# Reading the interface of a minibinder against a lasso peptide B2 protein

A leucine in a loop near the target's C-terminus lies against side chains from two different helices of the starting binder. It marks one end of a site that also takes in nonpolar strand residues and several positive charges. The target is the lasso peptide biosynthesis B2 protein from Isoptericola, and its partner is a helical minibinder of 92 residues.

Target sequence: MSGADVARRAARRLGRVPVALGAAGRVLAAEALLRTTRLPTMARLMGTPLASRDDAASAVAGPLDLSDAEARRMRAVGRVLRLSPFGSTCLRRALCAGHALRRRGPRLVVGVAKRDGVVSAHAWLVVDGVNLDPDGSVEFLPLSLGEGSVTA

Starting binder sequence: NKLKEEIIKLIKEIRKKQKKLNPKFKKFVEEILEFYEELIKDASEEELEKIKKILGLLKEAIEQYLNGKMSEKKFEFILFLMKYAYEAYRNQ

Backbone model:
């Protein structure tokens, strides 16, 4: 490996430090809220309130167009959570990703389903009408039961 | 209404199974059941179909936990999400 290659790798790593510190801040904030508040309040304070029934029902699979900055924040959240002593649960990932994307108006969805014969629960985001869910191949029943706005 | 009667029967079945749970989990399940008993009074038919599916999954989760097919952490997470989802509904 040449000295120029080493320098380029070092510069890329230094460019990731502020984004990593931001992600660590998100992870710590989510953990503090998990210990001091309930999920609806925590989701709202993280900038990703719980989705309405209509938001959850109308969301589709598909690519979400993220800017480079948004993608970097999302990747940093994933890395920090994997290293976190608190664990990388789907709820923690959704809350931290939601805060990282908070200007996009994300909504937190929670749901239940059967998966390989076993009941499970999951938390994920809806952003711009798109399910941001790495395990979106499983049909989860959203737990949101409020009435949506519907024309007769 | 037939669907409401089916849901009430399902709730009774769940109450029988929850007697085998420790007090913490029994309390969670009872709170969830009380919420749905109240909710079905005014629920649309579409909502009743969804509620029946949700409660069916709750019953299966209890069975899988009691039979050793589901970890305590996974069962607790299911109950946690179900509890807070209905709390969000109540606070709106």
């Amino acid at each position: 490996m040449s000295g120029a290659d080493v320098a380029r790798r070092a510069a890329r790593r230094l460019g990731r430090v502020p984004v990593a510190l931001g992600a660590a801040g998100r992870v710590l904030a989510a953990e503090a809220l998990l210990r001091t508040t309930r999920l609806p309040t925590m989701a709202r304070l993280m900038g990703t309130p719980l989705a309405s029934r209509d938001d959850a029902a109308s969301a589709v699979a598909g690519p979400l167009d993220l800017s480079d900055a948004e993608a970097r924040r999302m990747r940093a959240v994933g890395r920090v959570l994997r290293l976190s002593p608190f664990g990388s649960t789907c709820l923690r990932r959704a809350l931290c990703a939601g805060h990282a994307l908070r200007r996009r108006g994300p909504r937190l969805v929670v749901g239940v389903a059967k998966r390989d014969g076993v009941v499970s629960a999951h938390a994920w985001l809806v952003v711009d009408g798109v399910n941001l869910d790495p395990d979106g191949s499983v049909e989860f029943l959203p737990l949101s039961l409020g009435e949506g706005s519907v024309t007769a | 209404n037939k669907l409401k009667e089916e849901i009430i029967k399902l709730i009774k079945e769940i109450r029988k199974k929850q007697k085998k749970l420790n007090p913490k989990f029994k309390k969670f399940v009872e709170e969830i059941l009380e919420f749905y008993e109240e909710l079905i009074k005014d629920a649309s038919e579409e909502e009743l179909e969804k509620i029946k599916k949700i409660l069916g999954l709750l019953k299966e989760a209890i069975e899988q936990y009691l039979n050793g097919k589901m970890s305590e952490k996974k069962f607790e997470f299911i109950l946690f999400l179900m509890k807070y989802a209905y709390e969000a509904y109540r606070n709106q």

All structures and binding effects here are computed, not measured, and may be mistaken. Each step makes one substitution in the current lead, meaning the best binder so far.

## The C-terminal loop and the strand face

The first step is p.Tyr36Phe, in binder helix 2, where the tyrosine only grazes target Leu143 and Leu145. With this substitution, the binder is expected to bind about as tightly as before. Phenylalanine still brushes target Leu145, and the missing hydroxyl apparently matters little. The starting design remains the current lead.

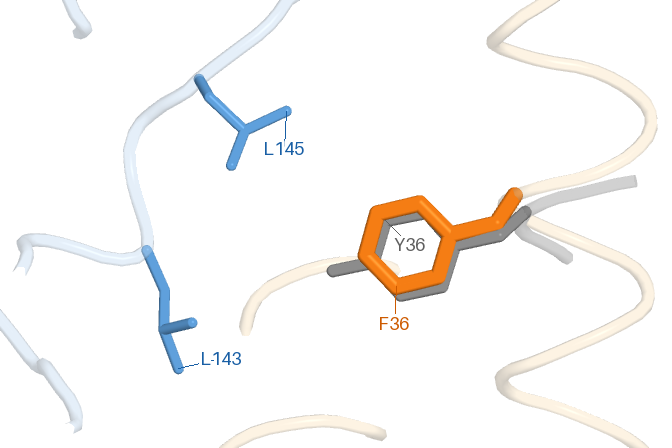
The p.Tyr36Phe substitution beside target Leu143 and Leu145, with the old side chain in gray, the new one in orange and target residues in blue. The close-ups each come from a single predicted structure, whose polar contacts are dashed; the description keeps to bonds found in a majority of the models.

In helix 4, p.Leu81Met replaces a leucine that rests on target strand residues Val110 and Ala121. The short version: likely no change in binding. Methionine keeps both partners and reaches target Ala123, while binder Lys53 and Ala88 lose touch with target Leu141 and Pro40, respectively. Gains and losses may cancel, and Leu81 stays.

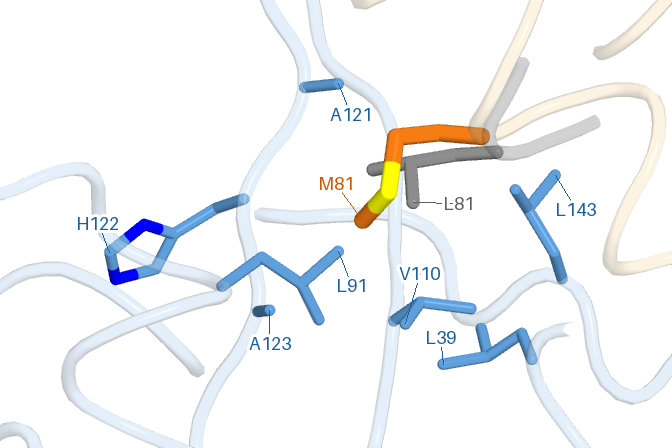
The p.Leu81Met substitution among target residues including Val110, Ala121 and Ala123.

## Target Arg53 and the strand hairpin

The substitution p.Glu47Leu removes a helix 3 glutamate that forms a salt bridge with target Arg53. In the prediction, it seems to enhance affinity. Leucine only skims target Arg53 and Leu145; elsewhere, binder Gln64 gains contact with target Val119, and binder Lys53 leaves target Leu141. These contacts do not readily explain the gain. Exposed salt bridges often contribute little because water competes for both charges, and leucine may suit the helix better. Leu47 is carried forward.

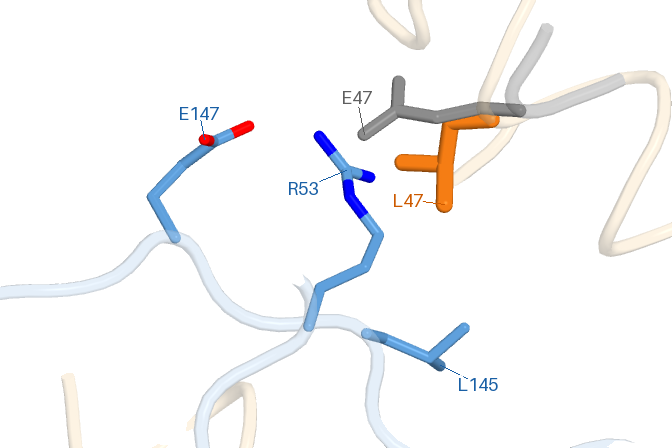
The p.Glu47Leu substitution near target Arg53, Leu145 and Glu147.

Next, p.Met70Leu alters the loop between binder helices 3 and 4, where methionine leans on target Val119. The target is predicted to find this variant a tighter partner. Leucine makes only glancing contact with target Val118 and Val119, and binder Gln64 and Lys74 stop packing against target Val119 and Ser120, respectively. Contacts again leave the result unexplained, though a compact, less flexible side chain might help the loop settle. Leu70 joins Leu47 in the current lead.

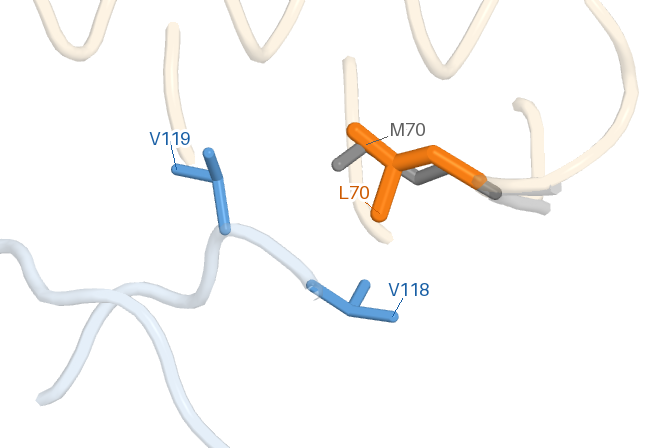
The p.Met70Leu substitution beside target Val118 and Val119.

In helix 3, p.Glu60Leu replaces a glutamate that lies along target Lys114 and pairs with its charge. Predicted binding is preserved. Leucine gives up the salt bridge but stays against the lysine and adds target Val119, so nonpolar contact plausibly makes up for the lost attraction. The current lead keeps Glu60.

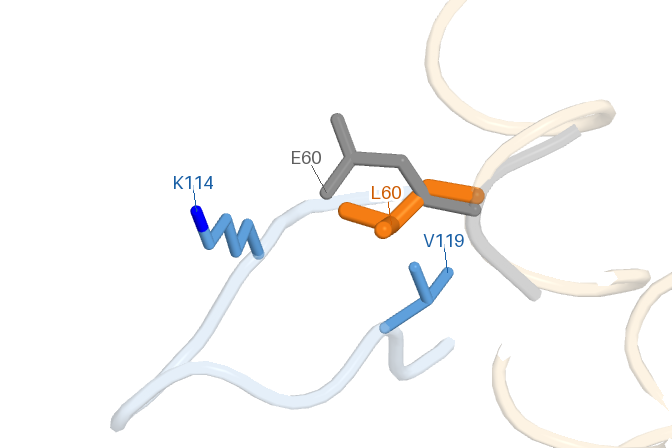
The p.Glu60Leu substitution with target Lys114 and Val119.

## The inward face of helix 4

Binder Phe77 sits against target Cys90, Leu91 and Ala121, and p.Phe77Trp enlarges its ring. With this substitution, the binder is expected to bind less tightly. Tryptophan loses target Cys90, keeps the other partners and hydrogen bonds to the Ala121 backbone. Binder Leu81 and Tyr84 also gain contact with target Ala121 and Pro40, respectively. The additions do not rescue it, perhaps because the larger ring fits this surface awkwardly. Phe77 stays.

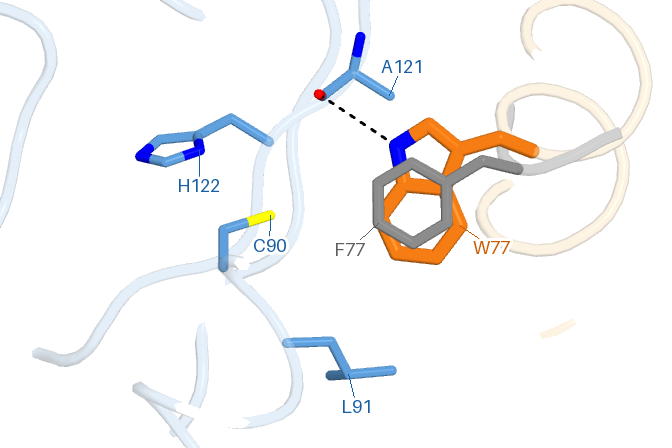
The p.Phe77Trp substitution with target Cys90, Leu91, Ala121 and His122.

Two turns along, p.Ala85Trp replaces a methyl group that meets target Leu143. In short: likely much worse binding. Tryptophan finds no stable contact with the target. Binder Phe35 and Tyr36 lose target Leu145, and binder Met82 loses target Leu143, although binder Glu87 gains target Pro40. The bulky ring probably pushes the target's C-terminal loop away, whereas alanine lets it approach closely. Ala85 is retained.

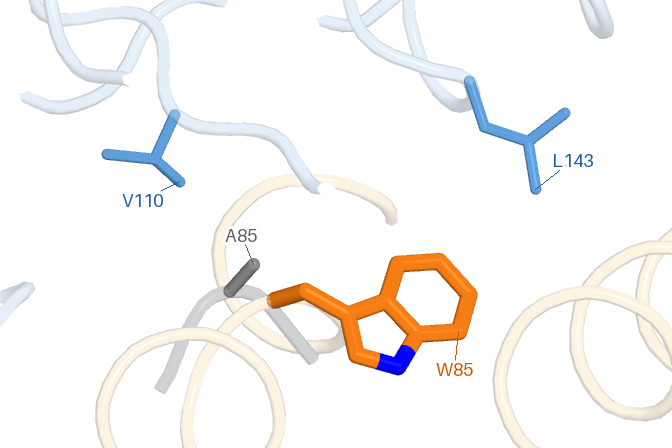
The p.Ala85Trp substitution with target Val110 and Leu143.

## The target's arginines and the nonpolar center

The substitution p.Leu47Lys puts a positive charge where, in the current lead, leucine rests against target Arg53. It seems to diminish computed affinity. Lysine leaves the arginine and only brushes target Leu145 and Glu147, possibly because like charges repel. Since leucine also outperforms glutamate, an uncharged side chain appears to suit this position better than either charge. Leu47 stays.

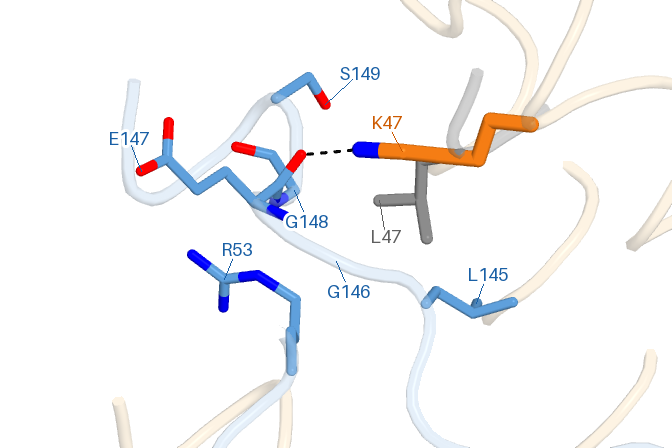
The p.Leu47Lys substitution near target Arg53 and the stretch from Leu145 to Ser149.

With p.Leu81Tyr, an aromatic ring replaces a leucine that now contacts target Val110. The target is predicted to find this binder a far looser partner. Yet tyrosine touches more of the target: Leu91, Val110, Ala121, His122 and Ala123. A longer list of neighbors can signal crowding. Flexible methionine is tolerated here, so the likely trouble is fitting a rigid ring or burying its hydroxyl. Leu81 remains.

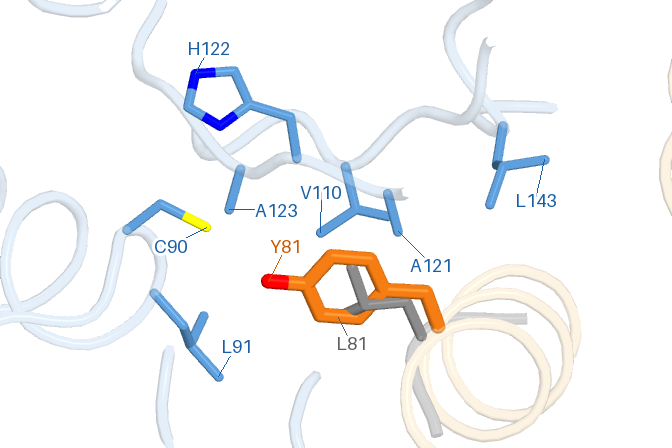
The p.Leu81Tyr substitution among target residues including Leu91, Val110, Ala121, His122 and Ala123.

Near the end of helix 4, p.Glu87Arg reverses the charge of a glutamate that lies against target Arg38 in a salt bridge. Modelled binding is impaired. The new arginine sits close to that same target arginine, so repulsion presumably replaces attraction. An added contact between binder Leu47 and target Leu145 does not compensate, and Glu87 is kept.

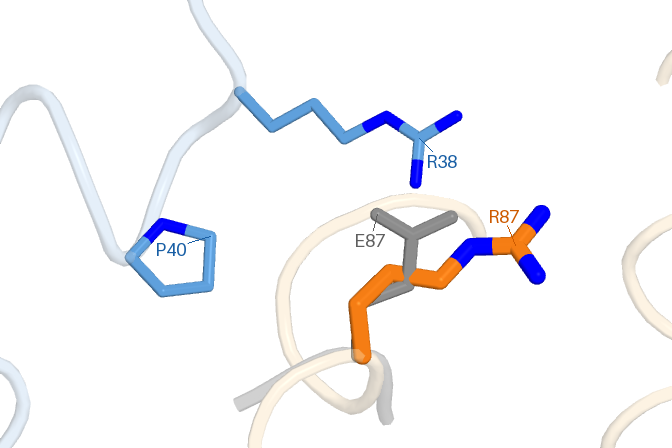
The p.Glu87Arg substitution with target Arg38 and Pro40.

## The patch around target Leu39

The substitution p.Tyr84Ser shortens a helix 4 side chain that covers target Arg38 and Leu39. With serine there, the binder is expected to bind more tightly. Serine keeps target Leu39 but loses Arg38, and the binder's own Leu39 gains contact with target Leu145. Removing the ring may let the surfaces seat more comfortably, though this step cannot separate the effect of size from that of polarity. Ser84 enters the current lead alongside Leu47 and Leu70.

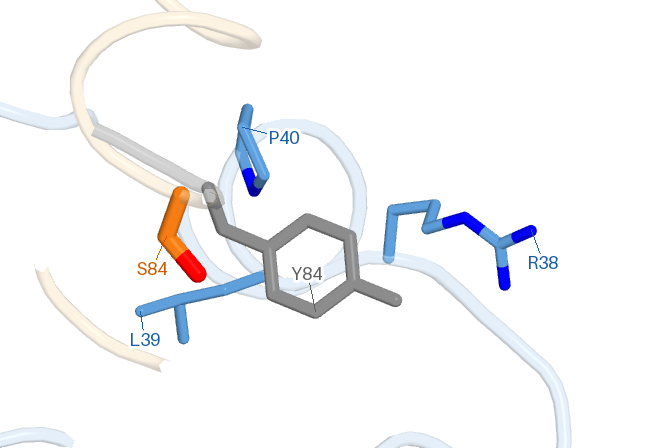
The p.Tyr84Ser substitution with target Arg38, Leu39 and Pro40.

One turn earlier, p.Phe80Tyr adds a hydroxyl to a ring that also meets target Leu39. The short version: binding is likely unchanged. Tyrosine holds the same contact, suggesting that the shared ring does the work and the hydroxyl adds little. Phe80 stays.

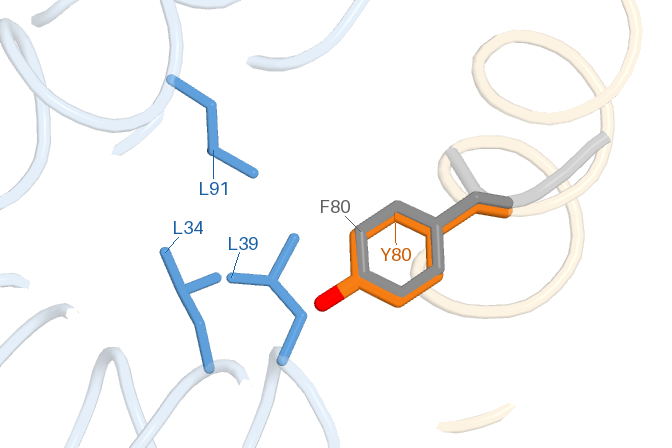
The p.Phe80Tyr substitution near target Leu34, Leu39 and Leu91.

## Along the hairpin and the C-terminal loop

Back in the binder's loop, p.Leu70Trp replaces the leucine that lightly touches target Val118 and Val119. This seems to lower predicted affinity. Tryptophan and binder Gln64 both settle against target Val119, but binder Ile78 loses that residue, and binder Leu39 loses target Leu145. Both methionine and tryptophan press on the valine and fare worse than leucine, so reaching it from this loop may disturb the surrounding fit. Leu70 is retained.

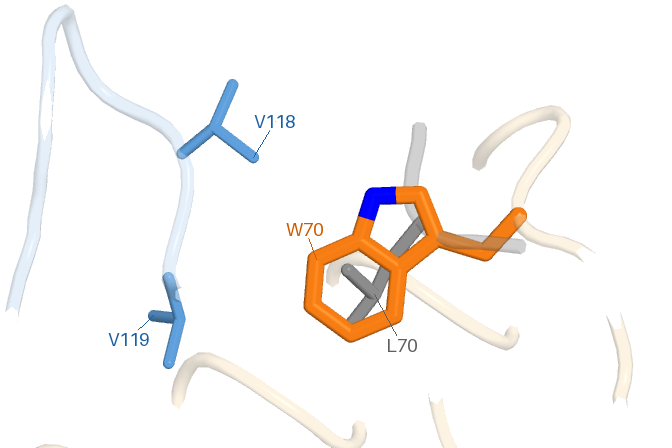
The p.Leu70Trp substitution beside target Val118 and Val119.

In helix 3, p.Lys53Arg exchanges one positive side chain for another where the lysine just reaches target Leu141. The target is expected to find this binder an essentially unchanged partner. Arginine lies more fully against that leucine, but the contact appears too peripheral to matter. The binder keeps Lys53.

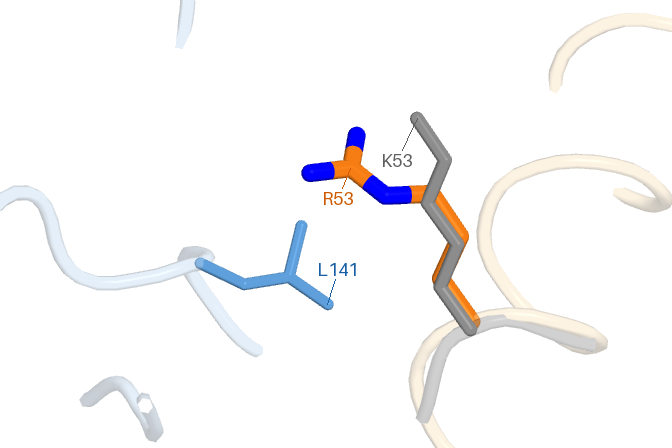
The binder's p.Lys53Arg substitution next to target Leu141.

The substitution p.Tyr89Phe strips the hydroxyl from a helix 4 ring lying over target Leu145 and Gly146. Computed binding is preserved. Phenylalanine covers the same residues, which points to the ring as the useful part. Tyr89 remains in the current lead.

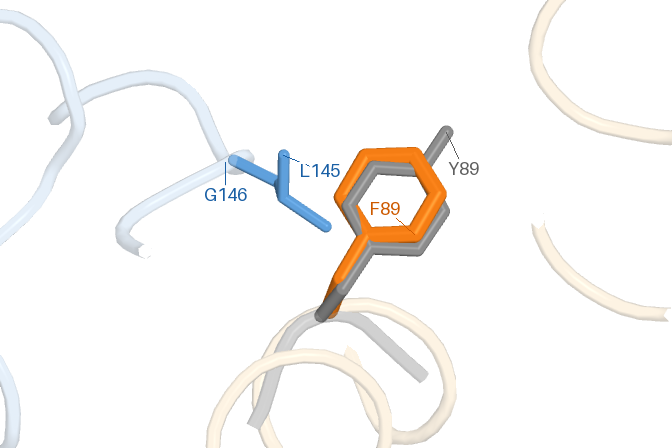
The p.Tyr89Phe substitution with target Leu145 and Gly146.

Binder Gln64, in helix 3, hydrogen bonds to the backbone of target Gly117 and Val119 and rests on Val118. With p.Gln64Leu, the binder is expected to bind about as tightly. Leucine's side chain cannot make those bonds, but it contacts both valines. As at position 60, nonpolar packing seems able to stand in for a polar interaction. Gln64 stays.

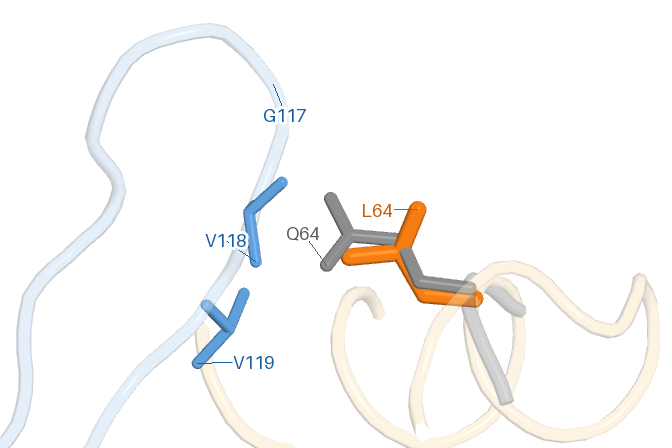
The p.Gln64Leu substitution with target Gly117, Val118 and Val119.

On the same helix, p.Leu57Met replaces a leucine that spans target Val112, Ala113 and Lys114. In brief: likely no change in binding. Methionine keeps these partners and extends to target Val119, a gain perhaps offset by the cost of ordering a more flexible chain. Leu57 is kept.

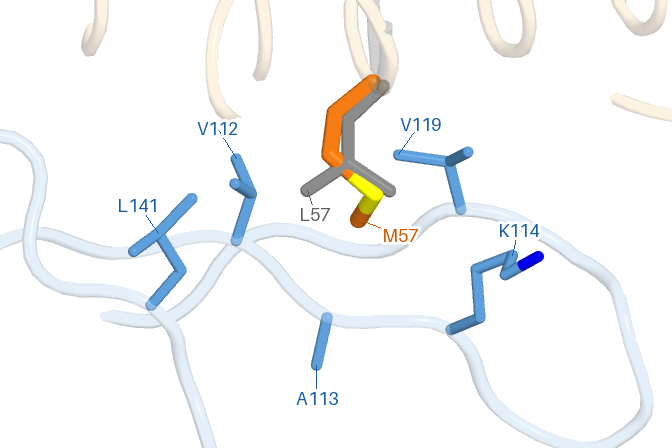
The p.Leu57Met substitution with target Val112, Ala113, Lys114, Val119 and Leu141.

In helix 2, p.Leu39Val shortens the binder leucine that meets target Leu145. It seems to leave predicted affinity intact. Valine has no lasting contact with the target, but binder Phe35, Tyr36 and Tyr89 also surround that target leucine in the current lead and may make the loss affordable. The binder retains Leu39.

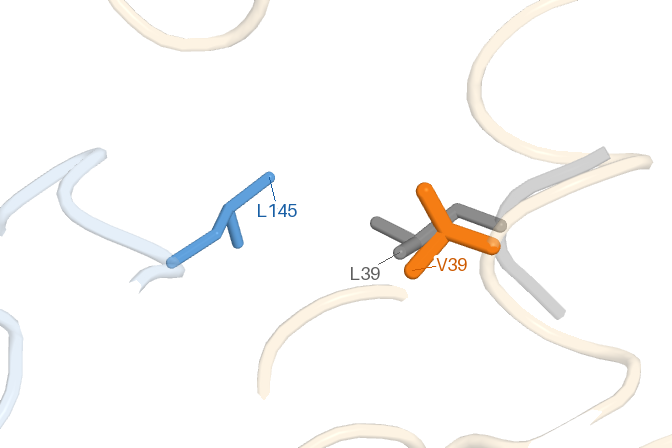
The binder's p.Leu39Val substitution near target Leu145.

## The whole interface

The best design is p.Glu47Leu + p.Met70Leu + p.Tyr84Ser, which is predicted to bind far better than the starting binder and has a confidently modelled interface.

Final binder sequence: NKLKEEIIKLIKEIRKKQKKLNPKFKKFVEEILEFYEELIKDASEELLEKIKKILGLLKEAIEQYLNGKLSEKKFEFILFLMKSAYEAYRNQ

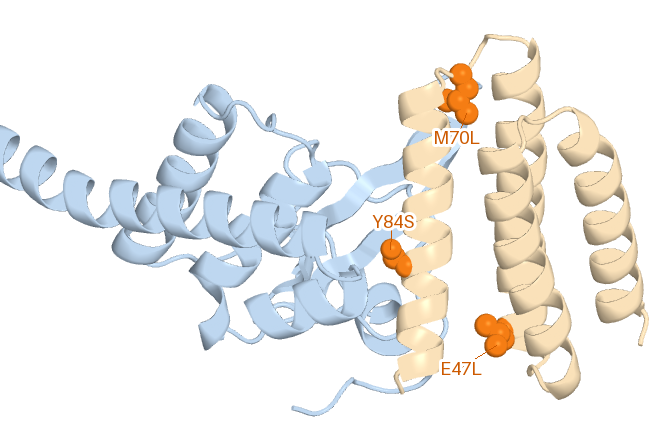
The final complex, with the target in pale blue, the binder in pale orange and the side chains of binder Leu47, Leu70 and Ser84 as orange spheres.

The predictions favor a closely fitted, mostly nonpolar face on binder helix 4. It places phenylalanine at 77 against target Cys90, Leu91 and Ala121, leucine or methionine at 81 against target Val110, and alanine at 85 against target Leu143. Beside this core, serine is preferred to tyrosine at 84, and glutamate at 87 complements target Arg38.

Binder helix 3 holds the target's hairpin through positions 57, 60, 61 and 64. Methionine serves as well as leucine at 57, and either the original polar residue or leucine serves at 60 and 64. Binder Lys50 hydrogen bonds to the backbone of target Pro142 and Ser144, though no step tests its importance. Around target Leu145, conservative changes at binder positions 36, 39 and 89 are tolerated. Leucine is the favored residue among those tried at both 47 and 70.

The predictions argue most strongly against tryptophan at binder position 85 and tyrosine at 81. They also disfavor tryptophan at 70 or 77, and positive charge at 47 or 87, which face target arginines. On this target, they favor side chains sized to the available space over larger ones that simply touch more of it.